# Side-chain changes in a nanobody against a phosphocarrier protein

The target, a phosphocarrier protein from Verrucomicrobiota: MSIQKELTIRNKMGMHARPAAQFVKRASKYQCDVWVEKDDEPVNGKSIMGLMMLAAGRGETIKIIADGSDAEAAVADLEELVTSGFGDSE

The starting nanobody: QVQLVESGGGSVQAGGSLRLSCAASGNTDSIRAMGWFRQGPGKEREGVASILLRIDRAYYTDSVKGRFTISQDNAKNTIYLQMNSLKPEDTAMYFCAGLDPDRAGPLRPGEAAYWGRGTQVTVSS

The two are predicted to dock like this:
């Protein structure tokens, strides 16, 4: 089962090393595949290196694509993380 | 531990069509994405099309959108590239590539875990 969700990066510094590690930590709890797409280019959402390669900054959009039995739970968890700005204070 | 074998290359006049095939064998369960790359004379290898195998989601470089279609037959561990409306600038060695689940993403040559030997496509005007 494939679920996708488009989200806007809100934190000031964007998808740098610490947000990427937080994303991977959450994504890795799930059995589903997790891909993250920016500008029609996907990366492995369970790879810190992959997420850093997106170079997604504040105001840019990413699409989370999850496939597997727990895809809905994974997307919901990751959406909360991204929309909260990865826990960063402004 | 994974072998990729391309076929279907050849010579064709501009406006013509070719279909490339790439069969994967070996420990293929780990391959999450496959794609086609090409290298023209004096140029660096560039991505052409890729597919996320489990979700059947395709990606294309801008110069081939609307003309090329990537597809798969997962029962045969095979991907295809249907190339229509071919142009002389499509002339290149076409390589099949595969990624495993530990790689960052499927679209750049440096991220491929496995490469085929390539098949030549020549488009004459």
């Amino acid at each position: 089962m494939s679920i996708q969700k488009e989200l806007t990066i809100r934190n000031k510094m964007g998808m740098h090393a610490r947000p990427a590690a937080q994303f991977v930590k959450r994504a890795s709890k799930y059995q589903c595949d997790v891909w993250v797409e920016k500008d029609d280019e996907p990366v492995n959402g369970k790879s810190i290196m992959g997420l850093m390669m997106l170079a997604a900054g504040r105001g840019e959009t990413i699409k989370i694509i999850a496939d597997g039995s727990d895809a809905e739970a994974a997307v919901a968890d990751l959406e909360e993380l991204v929309t909260s700005g990865f826990g960063d204070s402004e | 531990q994974v072998q990729l074998v391309e076929s279907g290359g050849g010579s064709v006049q501009a406006g013509g069509s070719l279909r490339l095939s790439c069969a994967a064998s070996g420990n293929t369960d780990s391959i999450r994405a496959m794609g086609w790359f090409r290298q023209g004379p004096g140029k660096e290898r560039e991505g052409v099309a890729s597919i996320l195998l489990r979700i059947d989601r395709a990606y294309y470089t801008d110069s081939v959108k609307g003309r090329f279609t990537i597809s798969q037959d997962n029962a045969k561990n095979t991907i295809y590239l249907q190339m229509n409306s071919l142009k002389p600038e499509d002339t290149a060695m076409y390589f099949c590539a595969g990624l495993d689940p530990d790689r960052a993403g499927p679209l750049r040559p440096g991220e491929a875990a496995y490469w085929g030997r390539g098949t030549q496509v020549t488009v004459s005007s």

The site lay mainly on the target's strands, where W35, P42 and I65 offered nonpolar surface among the acidic residues D33, E37, E41 and D67. It extended to D40 in a loop, N44 on a strand, and M49 and M53 in a helix. The nanobody approached with all three of its binding loops, CDR1, CDR2 and CDR3. Residues are numbered sequentially along each chain, without an antibody numbering scheme.

Each variant was made from the best design so far, called the baseline, and compared with it. All structures and binding effects here are computed predictions, not experimental findings.

## R to S at position 32

In CDR1, R32 formed a salt bridge with target D33 and rested against target W35. Relative to the baseline, serine made the predicted interaction neither appreciably stronger nor weaker, and R32 was retained.

S32 lost the salt bridge and only grazed W35, while binder R57 gained a hydrogen bond to target Q4. Either that bond compensated, or the original contacts contributed little.

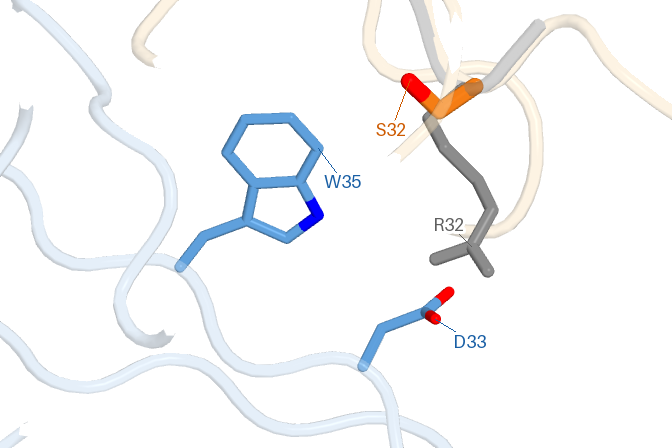
R to S at position 32 beside target D33 and W35, with the old side chain gray, the new one orange and target residues blue. Only one of the repeated predictions is pictured each time, with dashes for its possible hydrogen bonds; a bond that most other predictions lack is treated as absent in the text.

## L to W at position 107

L107, in CDR3, had no lasting contact with the target. As a result of the change to tryptophan, predicted affinity decreased sharply, and the variant was discarded.

The nanobody could no longer be placed reliably on the target. The bulky indole may have disturbed the shape of CDR3, which can matter even at a position that makes no contact itself.

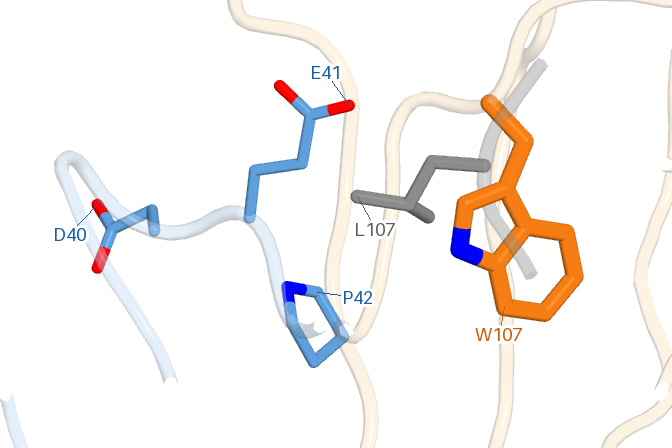
L to W at position 107, overlaid on the earlier pose, with target D40, E41 and P42.

## R to Y at position 57

R57, in CDR2, paired with target E37 and lay against target I65, although it also sat near the positive charge of target K63. With tyrosine, predicted binding went down steeply, so arginine stayed.

No dependable bound arrangement emerged. Tyrosine removes the charge repulsion but cannot form a salt bridge, suggesting that the pairing with E37 outweighed any cost of approaching K63.

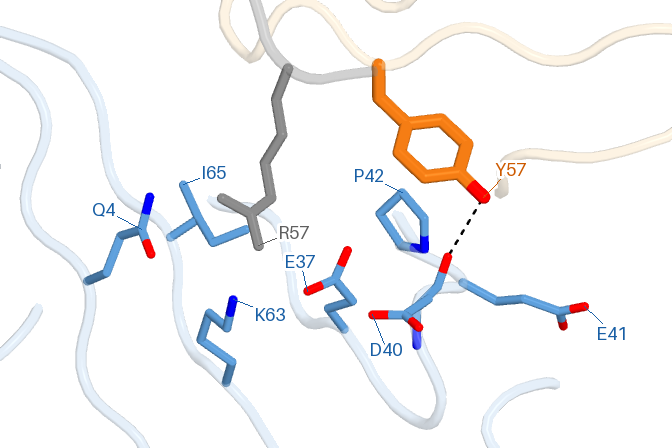
R to Y at position 57, with target residues including E37, K63 and I65.

## R to T at position 103

R103, in CDR3, made a hydrogen bond to target N44 through its backbone. Under the change to threonine, predicted affinity held about steady, and the baseline stood.

T103 made the same bond. Since a backbone bond needs no particular side-chain group, the length and charge of arginine appeared dispensable.

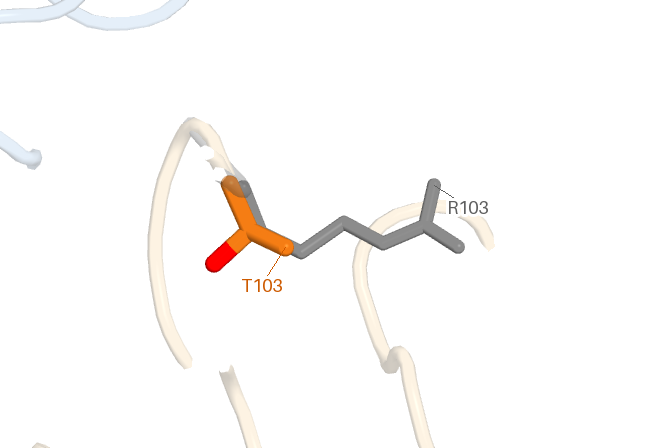
R to T at position 103, with no target residue near enough to draw.

## R to S at position 103

The same arginine, with its backbone bond to target N44, was next replaced by serine. Relative to the baseline, this made the predicted interaction stronger, and S103 was carried forward.

The bond to N44 persisted and nothing new appeared, so contacts did not explain the gain. A small, unbranched side chain may have suited the loop better than long arginine or branched threonine.

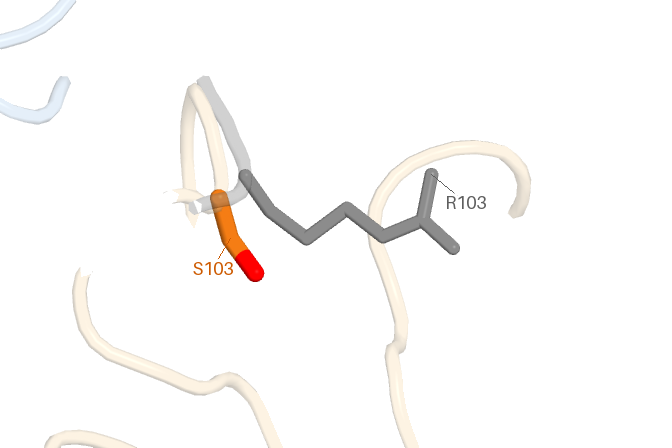
R to S at position 103, with no target residue within drawing range.

## L to G at position 107

Binder L107 still lacked a stable target contact. As a result of replacing it with glycine, predicted affinity increased, and G107 joined the baseline.

Glycine made no stable contact either, so the effect was presumably indirect. Together with the tryptophan result, this suggested that CDR3 benefited from less bulk here, or from backbone angles that glycine adopts easily.

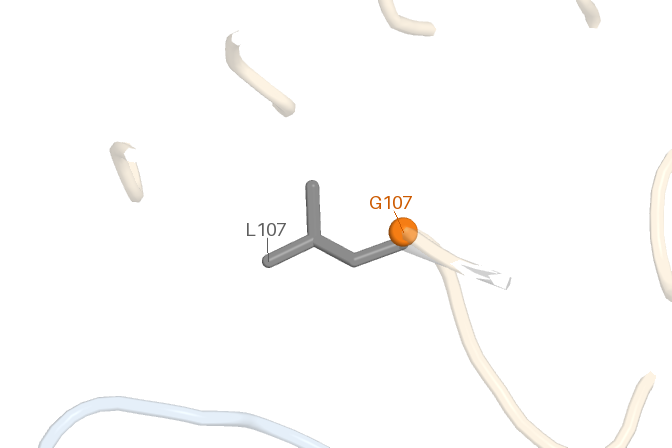
L to G at position 107, with no target residue close enough to show.

## L to K at position 52

L52, in CDR2, nestled against target W35 and P42. With lysine in its place, predicted binding went down greatly, and the change was dropped.

The complex had no reliable geometry from which to read contacts. A likely explanation was the cost of drawing a charged amino group out of water and placing it against two largely nonpolar rings.

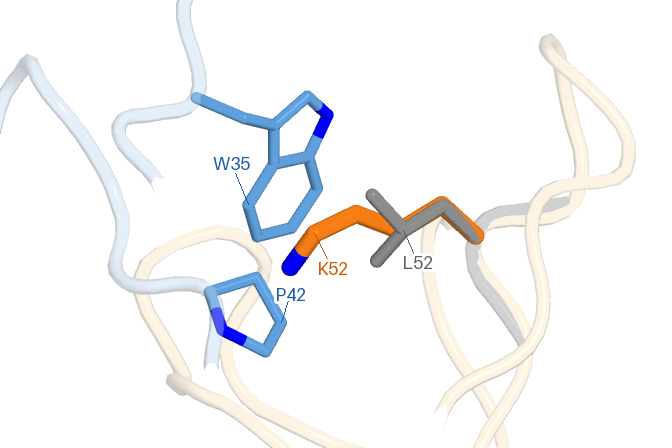
L to K at position 52, superimposed on the earlier pose, with target W35 and P42.

## A to N at position 104

A104, in CDR3, shared a backbone-to-backbone hydrogen bond with target N44 and by now touched both target M49 and M53. Under the change to asparagine, predicted affinity went far down, and alanine remained.

N104 kept the backbone bond and the M49 contact, added a hydrogen bond to target S47 and touched target G50, but lost M53. The new bond probably could not repay the cost of fitting a larger, polar group where a methyl group had met the methionines.

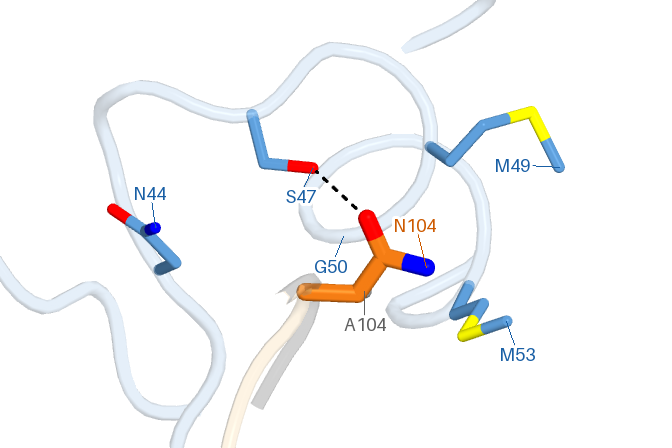
A to N at position 104, with target N44, S47, M49, G50 and M53.

## Y to P at position 59

Y59, in CDR2, hydrogen-bonded to target E37 and lay across E37, D40 and P42. Relative to the baseline, proline made the predicted interaction much weaker and was rejected.

The binding orientation became uncertain. Proline lacks both the aromatic ring and the hydroxyl, and it also constrains the backbone, so this variant could not separate lost contacts from local distortion.

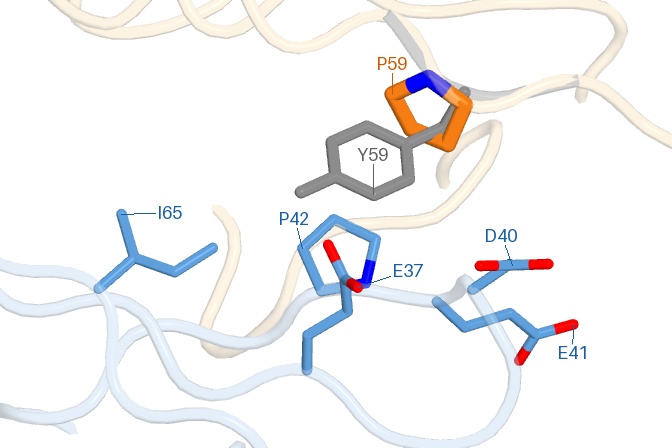
Y to P at position 59, overlaid on the earlier pose, with target residues including E37, D40 and P42.

## I to V at position 55

I55, in CDR2, leaned on target D67. After the change to valine, predicted affinity roughly held, and isoleucine was kept.

V55 touched target I65 as well as D67. Binder A33 gained contact with target W35, while binder R54 lost some packing against target D33. The position apparently tolerated a slightly smaller side chain with the same branching.

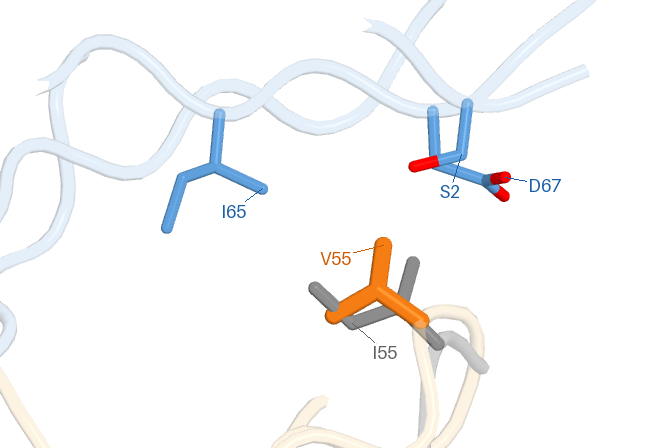
I to V at position 55, with target S2, I65 and D67.

## L to F at position 99

L99, near the beginning of CDR3, made no persistent target contact. With phenylalanine, predicted binding went up, and F99 entered the baseline.

F99 did not engage the target either, and binder R54 lost packing against target D33 while keeping its salt bridge. These contacts left the improvement unexplained, though the ring may have supported CDR3 from within the nanobody.

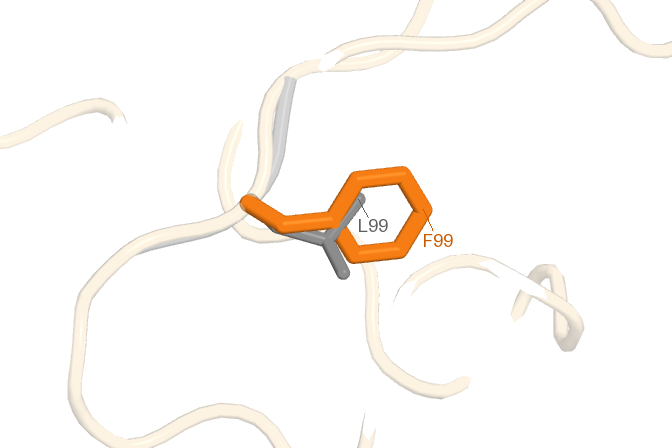
L to F at position 99, with no target residue near enough to appear.

## I to Y at position 55

Binder I55 still rested on target D67. Under the change to tyrosine, predicted affinity for the target dropped steeply, and the baseline was unchanged.

Y55 touched target I65 and D67, and binder A33 gained contact with target W35, much as with valine. Such similar contacts could not account for the different outcomes. The large ring may have fitted poorly where a compact side chain sat easily.

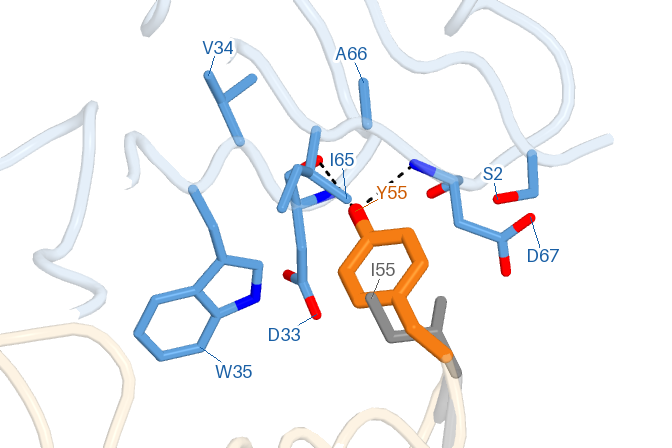
I to Y at position 55, with target residues including W35, I65 and D67.

## S to G at position 103

Binder S103 supplied a backbone hydrogen bond to target N44. Relative to the baseline, glycine made the predicted interaction weaker, so serine stayed.

The bond survived, but other contacts shifted. Binder P106 reached target W35, and binder G107 formed a backbone bond with target P42. Meanwhile, binder L52 lost P42, and binder A104 lost both target methionines. Extra flexibility probably let the loop settle differently, at the expense of useful nonpolar packing.

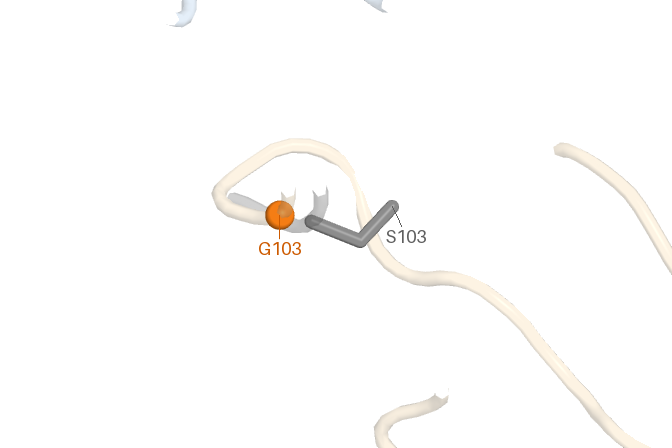
S to G at position 103, with no target residue close enough to draw.

## R to Y at position 54

R54, in CDR2, formed a salt bridge with target D33. As a result of the change to tyrosine, predicted affinity decreased, and arginine was retained.

Y54 only brushed target D33 and D67. Binder A33 and I55 gained contact with target W35, and I55 also reached target I65, but this packing apparently did not replace the lost charge pair.

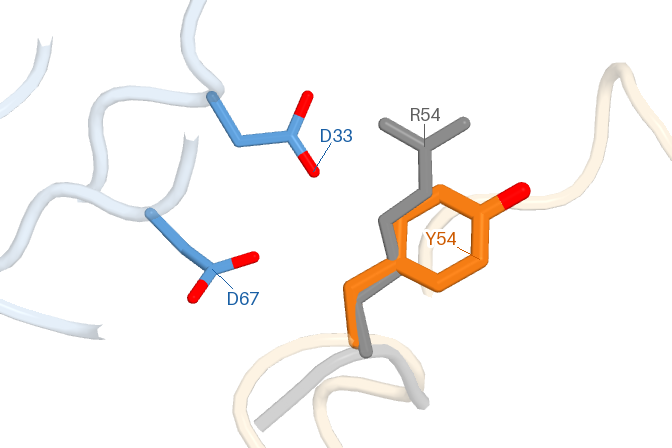
R to Y at position 54, with target D33 and D67.

## I to M at position 55

Binder I55, lying against target D67, was next exchanged for methionine. Predicted binding went down, and the variant was set aside.

M55 reached target W35, I65, A66 and D67, so touching more residues brought no advantage. Taken with valine and tyrosine, this suggested a preference for compact side chains branched near the backbone. Flexible methionine may also have cost more to hold still.

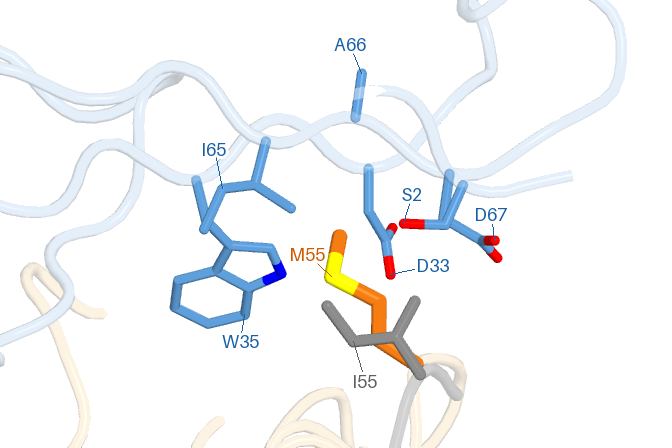
I to M at position 55, with target residues including W35, I65, A66 and D67.

## L to M at position 52

Binder L52 spanned target W35 and P42. Under the change to methionine, predicted affinity fell greatly, and leucine remained.

M52 touched the same residues, so the contacts offered no explanation. Since lysine and methionine are both long and unbranched, the shape of leucine may have mattered as well as its nonpolar character.

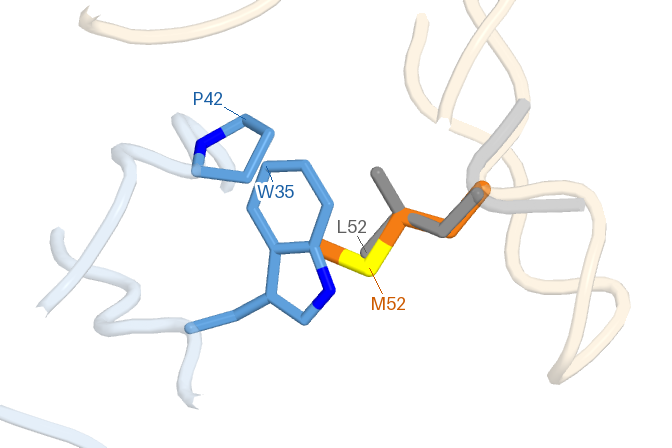
L to M at position 52, with target W35 and P42.

## R to N at position 108

R108, in CDR3, had paired with target E41 in the starting design but now lay against target M53. Relative to the baseline, asparagine left the predicted interaction about as strong, and the change was not adopted.

N108 made no lasting target contact, implying that the contact with M53 from this position added little.

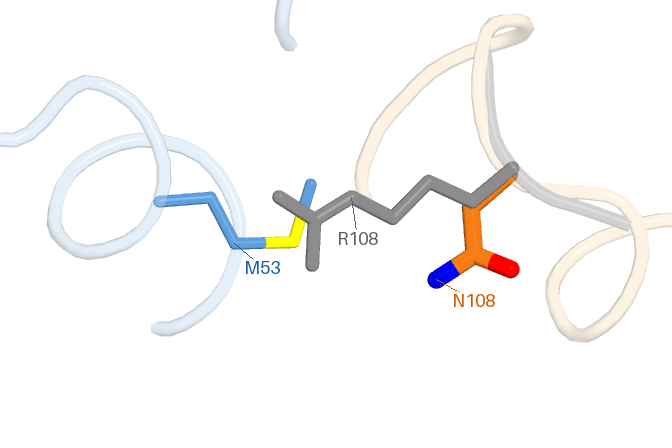
R to N at position 108, with target M53.

## A to W at position 33

Binder A33, in CDR1, only skimmed target W35. As a result of the change to tryptophan, predicted affinity decreased sharply, and alanine was kept.

W33 packed against W35, and binder R54 gained a salt bridge with target D67. However, binder L52 lost target P42 and binder A104 lost target M53. The large ring may have wedged neighboring parts of the interface apart.

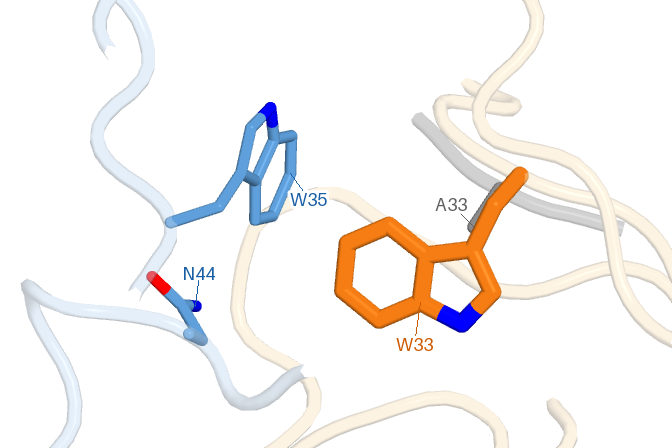
A to W at position 33, with target W35 and N44.

## The final design

The best design overall: QVQLVESGGGSVQAGGSLRLSCAASGNTDSIRAMGWFRQGPGKEREGVASILLRIDRAYYTDSVKGRFTISQDNAKNTIYLQMNSLKPEDTAMYFCAGFDPDSAGPGRPGEAAYWGRGTQVTVSS

It carried R to S at position 103, L to G at position 107 and L to F at position 99. Its predicted binding was far better than that of the starting nanobody, and its interface was modelled with confidence. All three changes lay in CDR3, and none of the new residues added a target contact of its own.

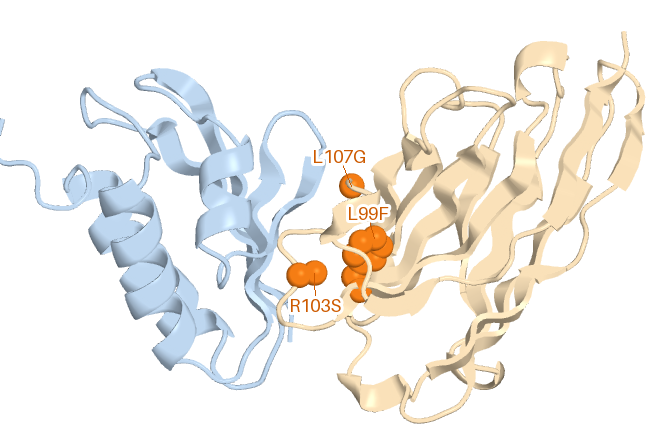
The final complex, with the target pale blue, the binder pale orange and the side chains that differ from the start as orange spheres.

## What this target wants from a binder

In CDR2, the predictions favored leucine at position 52 against target W35 and P42, and compact isoleucine or valine at position 55 beside target D67. They also favored partners for the acidic residues: binder R54 for target D33, and binder R57 and Y59 for target E37. Binder R32 and R108 each tolerated a smaller polar replacement.

In CDR3, the backbone at positions 101, 103 and 104 bonded to target N44, while P106 rested on target P42. The predictions favored alanine at position 104 against the target's methionines, with F99, S103 and G107 probably helping to shape the loop.

The changes to avoid, by these predictions, were added bulk at binder positions 33, 55, 104 and 107, long unbranched side chains at 52 and 55, tyrosine in place of the CDR2 arginines, proline at 59 and glycine at 103. Preserving the existing fit generally served better than reaching for additional contacts.